User: The target is NADP oxidoreductase from Microbacterium.

Target sequence: MRNLTSSIVVVAVPLNKYRTLAPDLLAGRTVIDAMNYWAPIDGEIDEFENDERTSSEIVQAYLSGSDVVKTLNHIGYHDLEEDGRLPGSEDRRALALAGGNNDAKALVAGFIDRLGYDPVDAGPLESGRAFQPGTEIFNGSHSATQLRSILAADREPARA

Starting binder: MSKLKVVPKFKPGSERAWYLQPEGSDSDSIPIPMINGKTPVLFVEDDESIKLLKDALEFVEENL

Structure prediction before any mutation:
């Protein structure tokens, strides 16, 4: 039986280059959006400044045949390779993920766990706003319990 | 054509990676780690890896 597992493609180019990715090539694949919008470094990009959607939602629309999962944007590559811990370790760092396809998120959660981190599902792709640059999740290292607490608080601002 | 090697990579959980080395380059390579021995992960980080993405995808699908 052929495994439904396909290649995971992690996209970590500067965000303004996302259109250089070929949608036909990525169709049917799980795509991890590890990109960040850094206006002070990359300049303001009207597309990302003037749209109500998160950057990952814009990327998902461009890669309409793919299942985009936002994650890994809030850990450096060097740290990703070195800071992993075995499951159950007391100080295991958690990483958030967001996406619209549950099978793609499950695949990505397995990858995060294999790298040595606790995966925390933040919800649909627009929930990636909770871990983009400038957020508490982006700026620190958090346990799964801490991450879930931050994400829950972010969902409640309408009650104020 | 790209030249490929198998090299241990990620910890914990992954001891295995392939590298795409662009023709004519001695120092640059693009790692292709494997999750659970079956799920290649392709990092697209720069113009070189974008250029090689099609070749990398074809390689991993033919060699799973």
């Amino acid at each position: 039986m052929r495994n439904l597992t396909s290649s995971i493609v992690v996209v970590a180019v500067p965000l303004n280059k996302y259109r250089t990715l070929a949608p036909d090539l990525l169709a049917g694949r799980t795509v991890i959006d590890a990109m960040n919008y850094w206006a002070p470094i990359d300049g303001e990009i009207d597309e990302f400044e003037n749209d109500e959607r998160t950057s990952s939602e814009i990327v998902q629309a461009y890669l309409s045949g793919s299942d985009v999962v936002k994650t890994l944007n809030h850990i450096g590559y060097h740290d990703l390779e070195e800071d992993g811990r075995l499951p159950g370790s007391e100080d295991r760092r958690a990483l958030a993920l967001a996406g619209g396809n549950n099978d793609a998120k499950a695949l990505v959660a397995g990858f995060i766990d294999r790298l040595g981190y606790d995966p925390v599902d933040a919800g649909p792709l627009e929930s990636g706003r909770a871990f983009q640059p400038g957020t508490e999740i982006f700026n620190g290292s958090h346990s799964a319990t801490q991450l879930r607490s931050i994400l829950a608080a972010d969902r409640e601002p309408a009650r104020a | 054509m790209s030249k490929l090697k198998v090299v241990p990579k990620f910890k914990p959980g992954s001891e295995r990676a392939w590298y795409l080395q662009p023709e004519g380059s001695d120092s640059d390579s693009i790692p292709i780690p494997m999750i659970n021995g079956k799920t290649p992960v392709l990092f697209v980080e720069d113009d070189e890896s974008i250029k090689l993405l099609k070749d990398a995808l074809e390689f991993v699908e033919e060699n799973l």

Expert: All structures here are generated by a model, and every effect on binding is predicted from them, not measured.

User: What does F10V/P12S do in the binder's loop?

Expert: Predicted binding is essentially unchanged, so the starting design remains the incumbent. Neither Phe10 nor Val10 keeps a hold on the target. Ser12 gives up Pro12's contact with target Leu115, which seems to matter little at this stage.

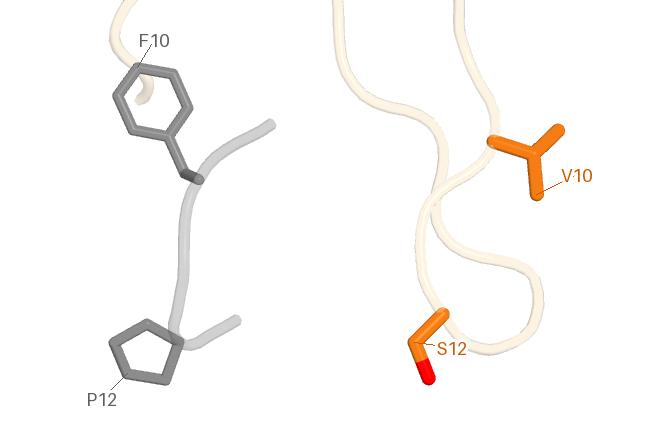
F10V/P12S, with old side chains gray and new ones orange; target residues, blue elsewhere, are too distant to appear. Only one of the repeated predictions is pictured each time, with dashes for its possible hydrogen bonds; some don't hold up in repeat predictions, and the text doesn't count them.

User: And F43E/E61Q?

Expert: The calculation disfavors it, and the incumbent stays. In the binder's strand, Phe43 lay against target Val10 and Phe111, a greasy patch probably unsuited to glutamate. In its helix, Glu61 formed a salt bridge with target Arg29, which neutral glutamine cannot do. The candidate's placement is uncertain, so its own contacts are unknown.

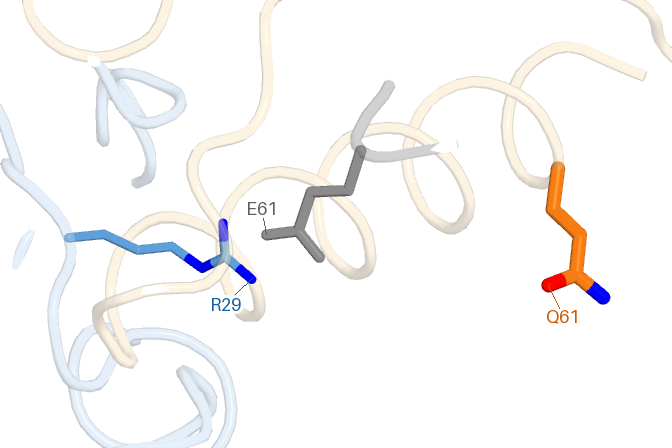
E61Q overlaid on the earlier pose, beside target Arg29.

User: How about L42I/L53F?

Expert: Computed binding goes down, and the model finds no reliable placement. The binder's Leu42 made backbone hydrogen bonds with target Ile8 and Val10, while its helical Leu53 touched target Leu25. Both replacements stay hydrophobic, so shape may be the problem.

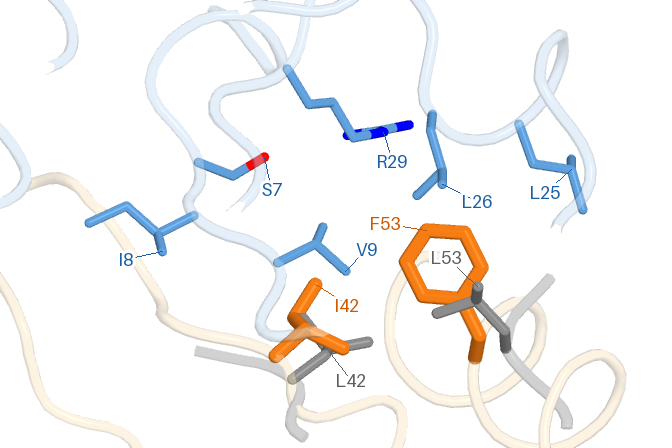
L42I/L53F with target Ile8, Val9 and Leu25.

User: What happens with G13A/E61A?

Expert: This is a predicted loss, again without a dependable pose. The binder's loop residue Gly13 only grazed target Arg114. Ala61 cannot pair with target Arg29, a plausible cost, though the added methyl at 13 may also contribute.

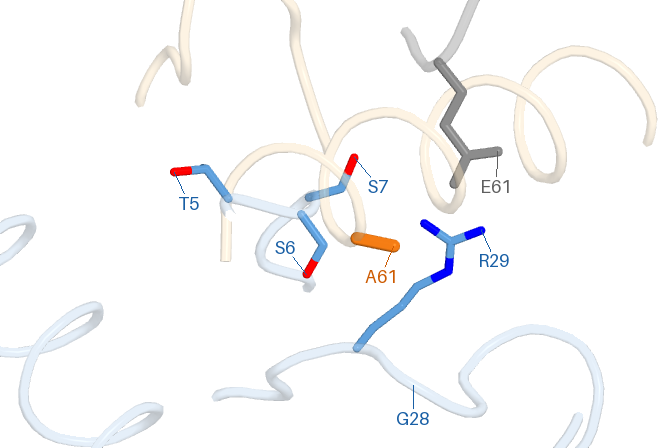
E61A overlaid on the earlier pose, near target Ser7 and Arg29.

User: What about the loop replacements P12I/E45Q?

Expert: Predicted binding is stronger, and this becomes the incumbent. Ile12 retains proline's contact with target Leu115, while Gln45 brushes target Tyr77 as well as Ala12 and Val13. The binder's Glu15 and Asn36 now reach target Arg114, and its Glu61 hydrogen-bonds to target Ser7. Either replacement could be responsible.

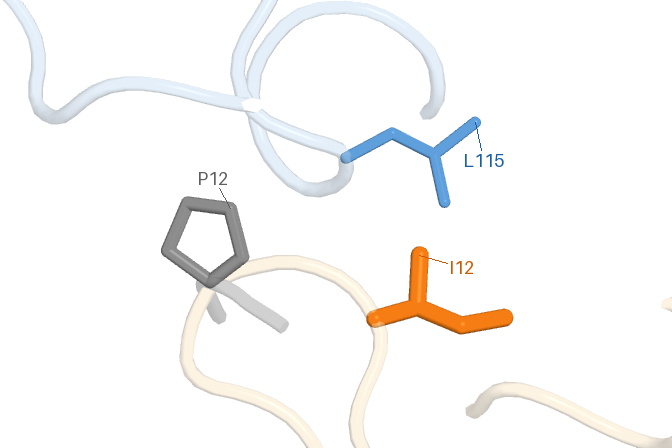
P12I beside target Leu115.

User: And I12P/Q45V/K51E?

Expert: It is less likely to bind, by the model, so the incumbent holds. The restored Pro12 misses target Leu115, Val45 misses target Tyr77, and the binder's Glu15 and Asn36 let go of target Arg114. Helix position 51 has no lasting contact with either charge, so the loop replacements are the likelier cause.

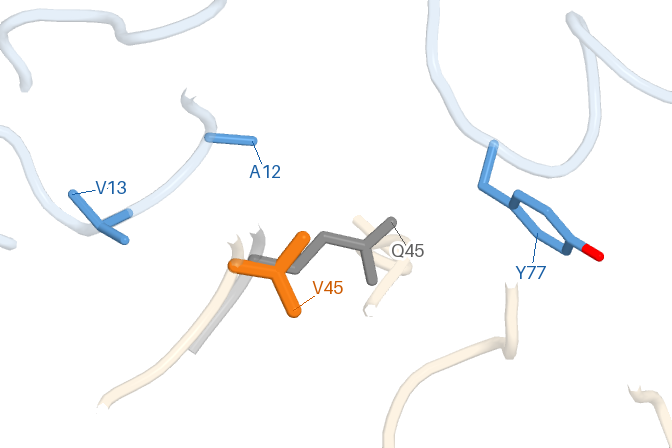
Q45V with target Ala12, Val13 and Tyr77.

User: What does S14N/P33I do?

Expert: It brings a large predicted gain and becomes the incumbent. The binder's Ser14 only skimmed target Arg114. Asn14 nestles against target Gly84 and Leu115, hydrogen-bonds to the backbone of Arg85, and bonds backbone to backbone with Leu115. In a binder strand, Ile33 touches target Phe111 as proline did. The new bonds suggest that asparagine's longer polar side chain matters, though it is never tested alone.

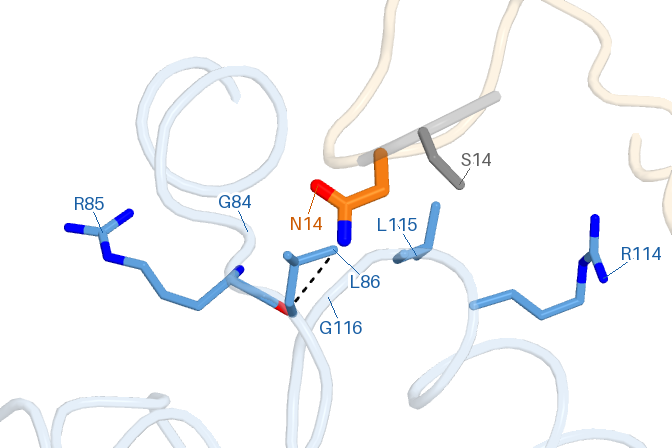
S14N with target Gly84, Arg85, Arg114 and Leu115.

User: How does S27D/I35E/K54E fare?

Expert: The calculation favors it, making it the incumbent. Loop position 27 stays off the target, Glu35 abandons Ile35's contacts with target Phe111 and Arg114, and helical Glu54 touches target Leu25 as lysine did. Those contacts do not explain the gain. Elsewhere, however, the binder's Lys9 gains a hydrogen bond to target Tyr77, and its Phe10 settles against target Glu81 and Glu82.

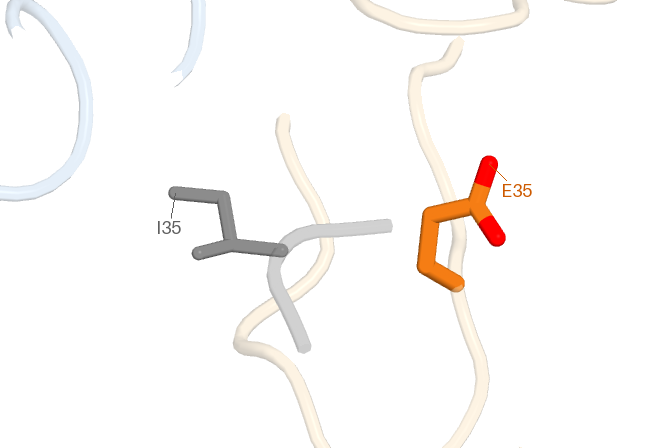
I35E, with no target residue near enough to draw.

User: And K11L/L42I?

Expert: Computed binding drops sharply, and the incumbent stays. Ile42 preserves the strand's backbone bonds, but Leu11 loses Lys11's hydrogen bond to the backbone of target Glu81. The binder's neighboring Phe10 and Ile12 also lose contacts, suggesting a loosened loop.

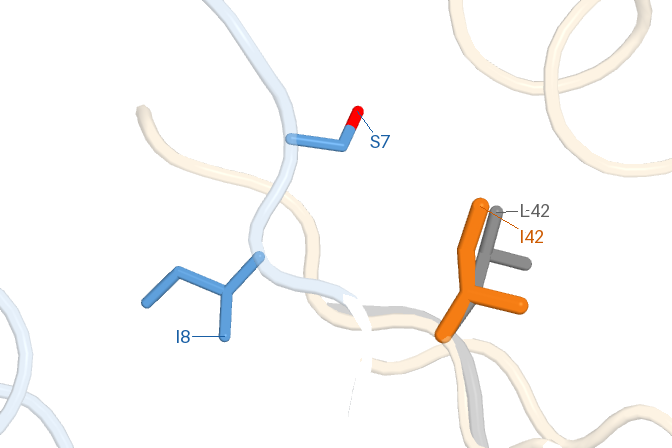
L42I beside target Ser7 and Ile8.

User: What about K9E/L42R?

Expert: Predicted binding is much weaker, with no trustworthy pose. The binder's Lys9 bonded to target Tyr77 and formed a salt bridge with Glu81, which would probably repel a glutamate. Arg42 also puts a charge on the pairing strand, and the effects cannot be separated.

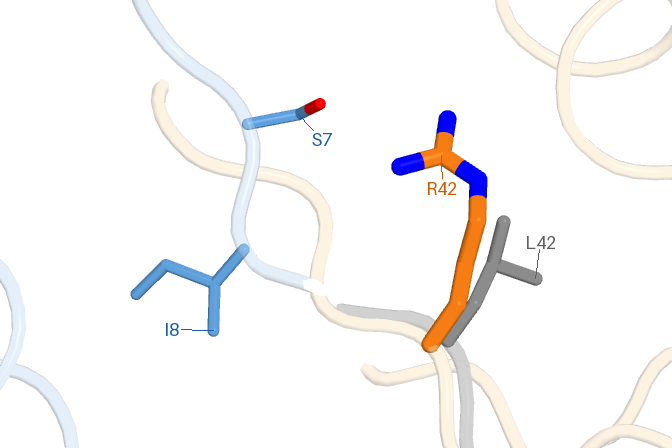
L42R beside target Ser7 and Ile8.

User: How about K11T/P40R?

Expert: The result is a large predicted loss. Just before the binder's strand, Arg40 keeps proline's backbone bond to target Ile8 and adds another to Ser6. But Thr11, perhaps too short, only grazes target Glu81, and the binder's Lys9 loses its bonds to target Tyr77 and Glu81.

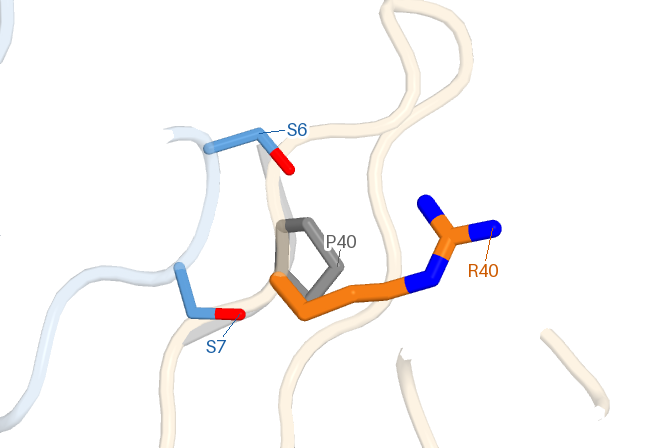
P40R near target Ser6 and Ser7.

User: And K38Q/L42Y?

Expert: The calculation disfavors it. In a binder loop, Gln38 swaps lysine's like-charge approach to target Arg114 for a hydrogen bond. Tyr42 keeps the backbone pairing and adds contact with target Ser7. Both look helpful, so the contacts leave this result unexplained.

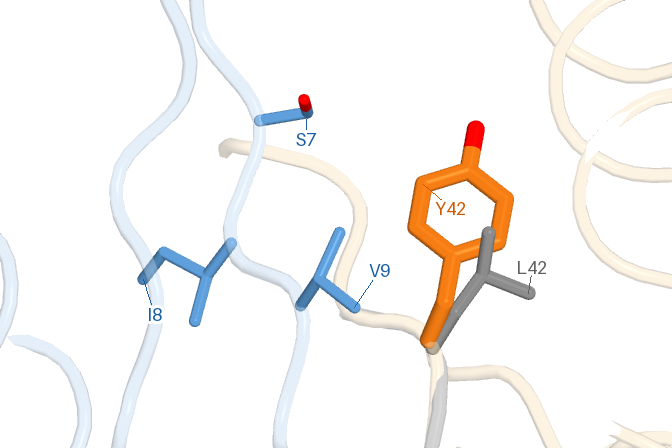
L42Y with target Ser7, Ile8 and Val9.

User: What happens with K9L/G13R?

Expert: It is far less likely to bind, by the model. Leu9 loses the salt bridge and merely brushes target Tyr77. Arg13 reaches target Gly84, Arg85 and Arg114, but forfeits Gly13's backbone bonds to target Leu80 and Glu81. That close approach may leave no room for a side chain.

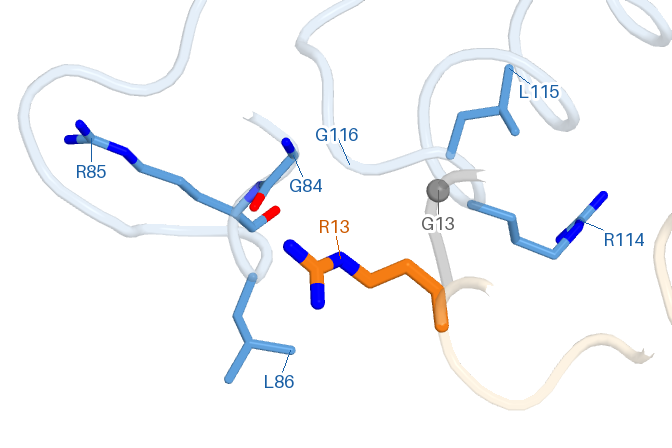
G13R with target Gly84, Arg85 and Arg114.

User: What does V41I/E54D/L57G do?

Expert: Computed binding falls steeply, and the pose is unresolved. The binder's Val41 sat against target Ile8 and Phe111, Glu54 against Leu25, and Leu57 against Leu25 and Arg29. Glycine removes a hydrophobic side chain and may destabilize the helix, although the bulkier Ile41 or shorter Asp54 could also hurt.

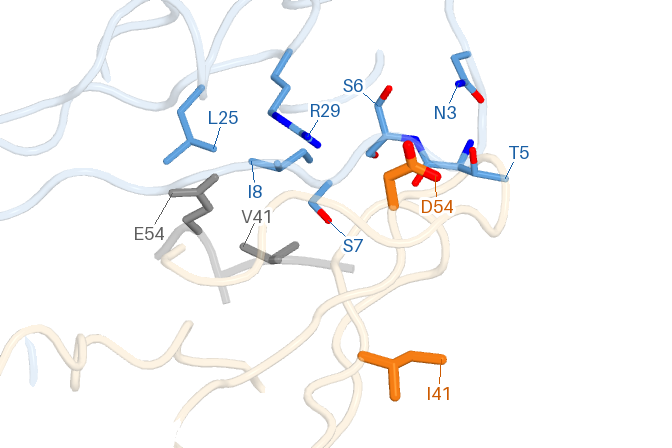
V41I/E54D overlaid on the earlier pose, near target Ile8, Leu25 and Arg29.

User: And I12R/N14F/D47E?

Expert: Predicted binding weakens greatly. Arg12 loses Ile12's hydrophobic contact with target Leu80. Phe14 still touches target Leu115 but lacks Asn14's hydrogen bonds. Helical Glu47 preserves aspartate's salt bridge with target Lys17, so the loop replacements are the stronger suspects.

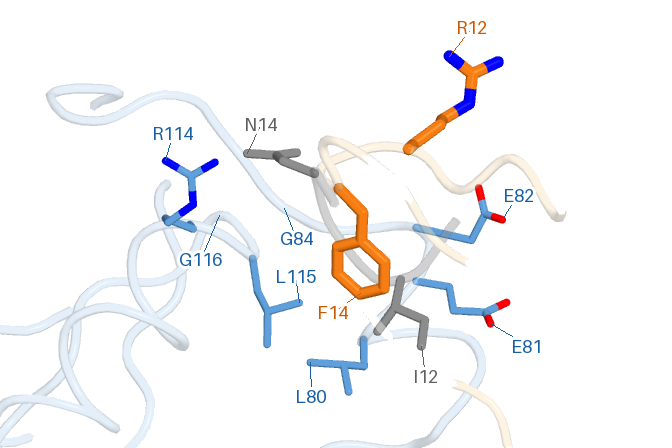
I12R/N14F with target Leu80, Glu81, Gly84 and Leu115.

User: How does G13R/E61I fare?

Expert: The calculation strongly disfavors it. Here Arg13 finds no lasting partner, and glycine's backbone bonds disappear again. The binder's Lys9 and Lys11 lose hydrogen bonds too, while Ile61 trades the salt bridge with target Arg29 for a glancing touch.

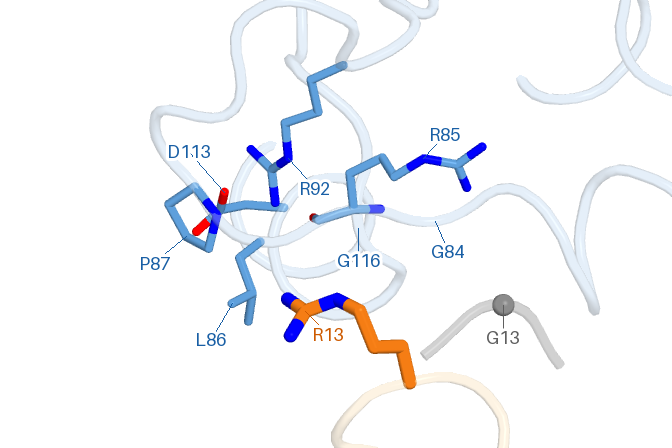
G13R near target Gly84, Arg85 and Leu86.

User: What about K9Y/Q45V?

Expert: Computed binding goes down. In the incumbent, both Lys9 and Gln45 hydrogen-bond to target Tyr77. Tyr9 drops that bond and the salt bridge with target Glu81, while nonpolar Val45 only skims target Ala12 and Val13. Losing these polar partners plausibly explains the decline.

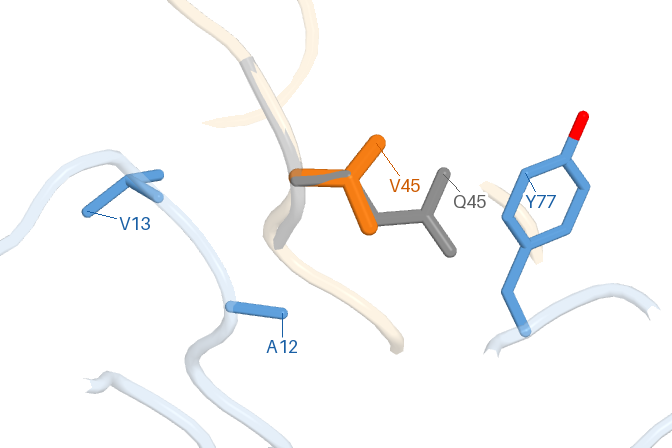
Q45V with target Ala12, Val13 and Tyr77.

User: And N14D/K38H/E54S?

Expert: This is a large predicted loss. His38 hydrogen-bonds to target Arg114 and Ser54 still meets target Leu25, but Asp14 loses asparagine's hydrogen bonds, and the binder's Lys11 and Gly13 lose bonds too. Aspartate resembles asparagine in shape but lacks its side-chain donor, which the target's backbone may need.

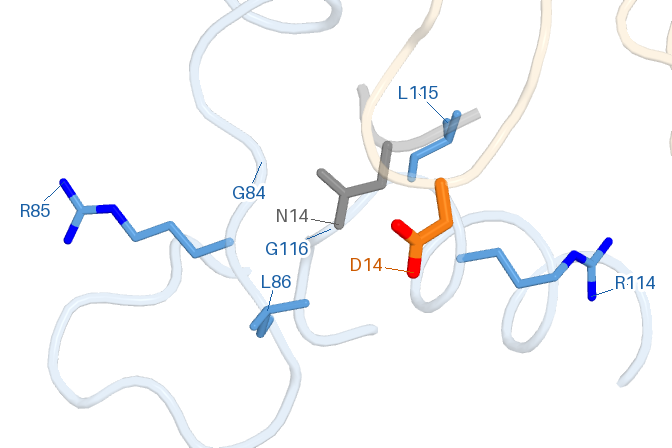
N14D with target Gly84, Arg85, Leu86 and Leu115.

User: Which design comes out best?

Expert: The incumbent carrying P12I/E45Q, S14N/P33I and S27D/I35E/K54E. Its predicted binding is far stronger than the starting design's, and its modelled interface is confident.

Final binder: MSKLKVVPKFKIGNERAWYLQPEGSDDDSIPIIMENGKTPVLFVQDDESIKLLEDALEFVEENL

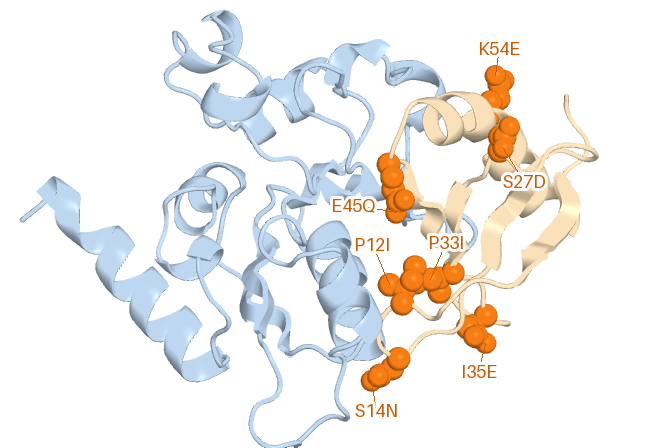
The final complex, with the target pale blue, the binder pale orange and side chains that differ from the start as orange spheres.

User: What does this target want from a binder?

Expert: The predictions favor a strand, a helix and a close-fitting loop, although edits came in groups, so individual preferences are inferred.

Binder positions 40, 42 and 44 pair their backbone with target Ile8, Val10 and Ala12. Hydrophobic Ile33, Val41 and Phe43 cover the patch formed by target Ile8, Val10 and Phe111. Leucine looks safest at 42, since every candidate replacing it is disfavored.

On the helix, the predictions favor leucines at 53 and 57 against target Leu25, and acidic side chains at 47 and 61 facing target Lys17 and Arg29.

In the loop, they favor lysines at 9 and 11 near target Glu81, hydrophobic Ile12 against target Leu80, glycine at 13, and asparagine at 14 bonding to the backbone of target Arg85 and Leu115. Separately, the binder's Gln45 supplies a polar partner for target Tyr77.

Avoid adding bulk at 13, removing the donor at 14, or giving up the charges at 9, 11 and 61. New contacts elsewhere do not offset a loosened loop in these predictions.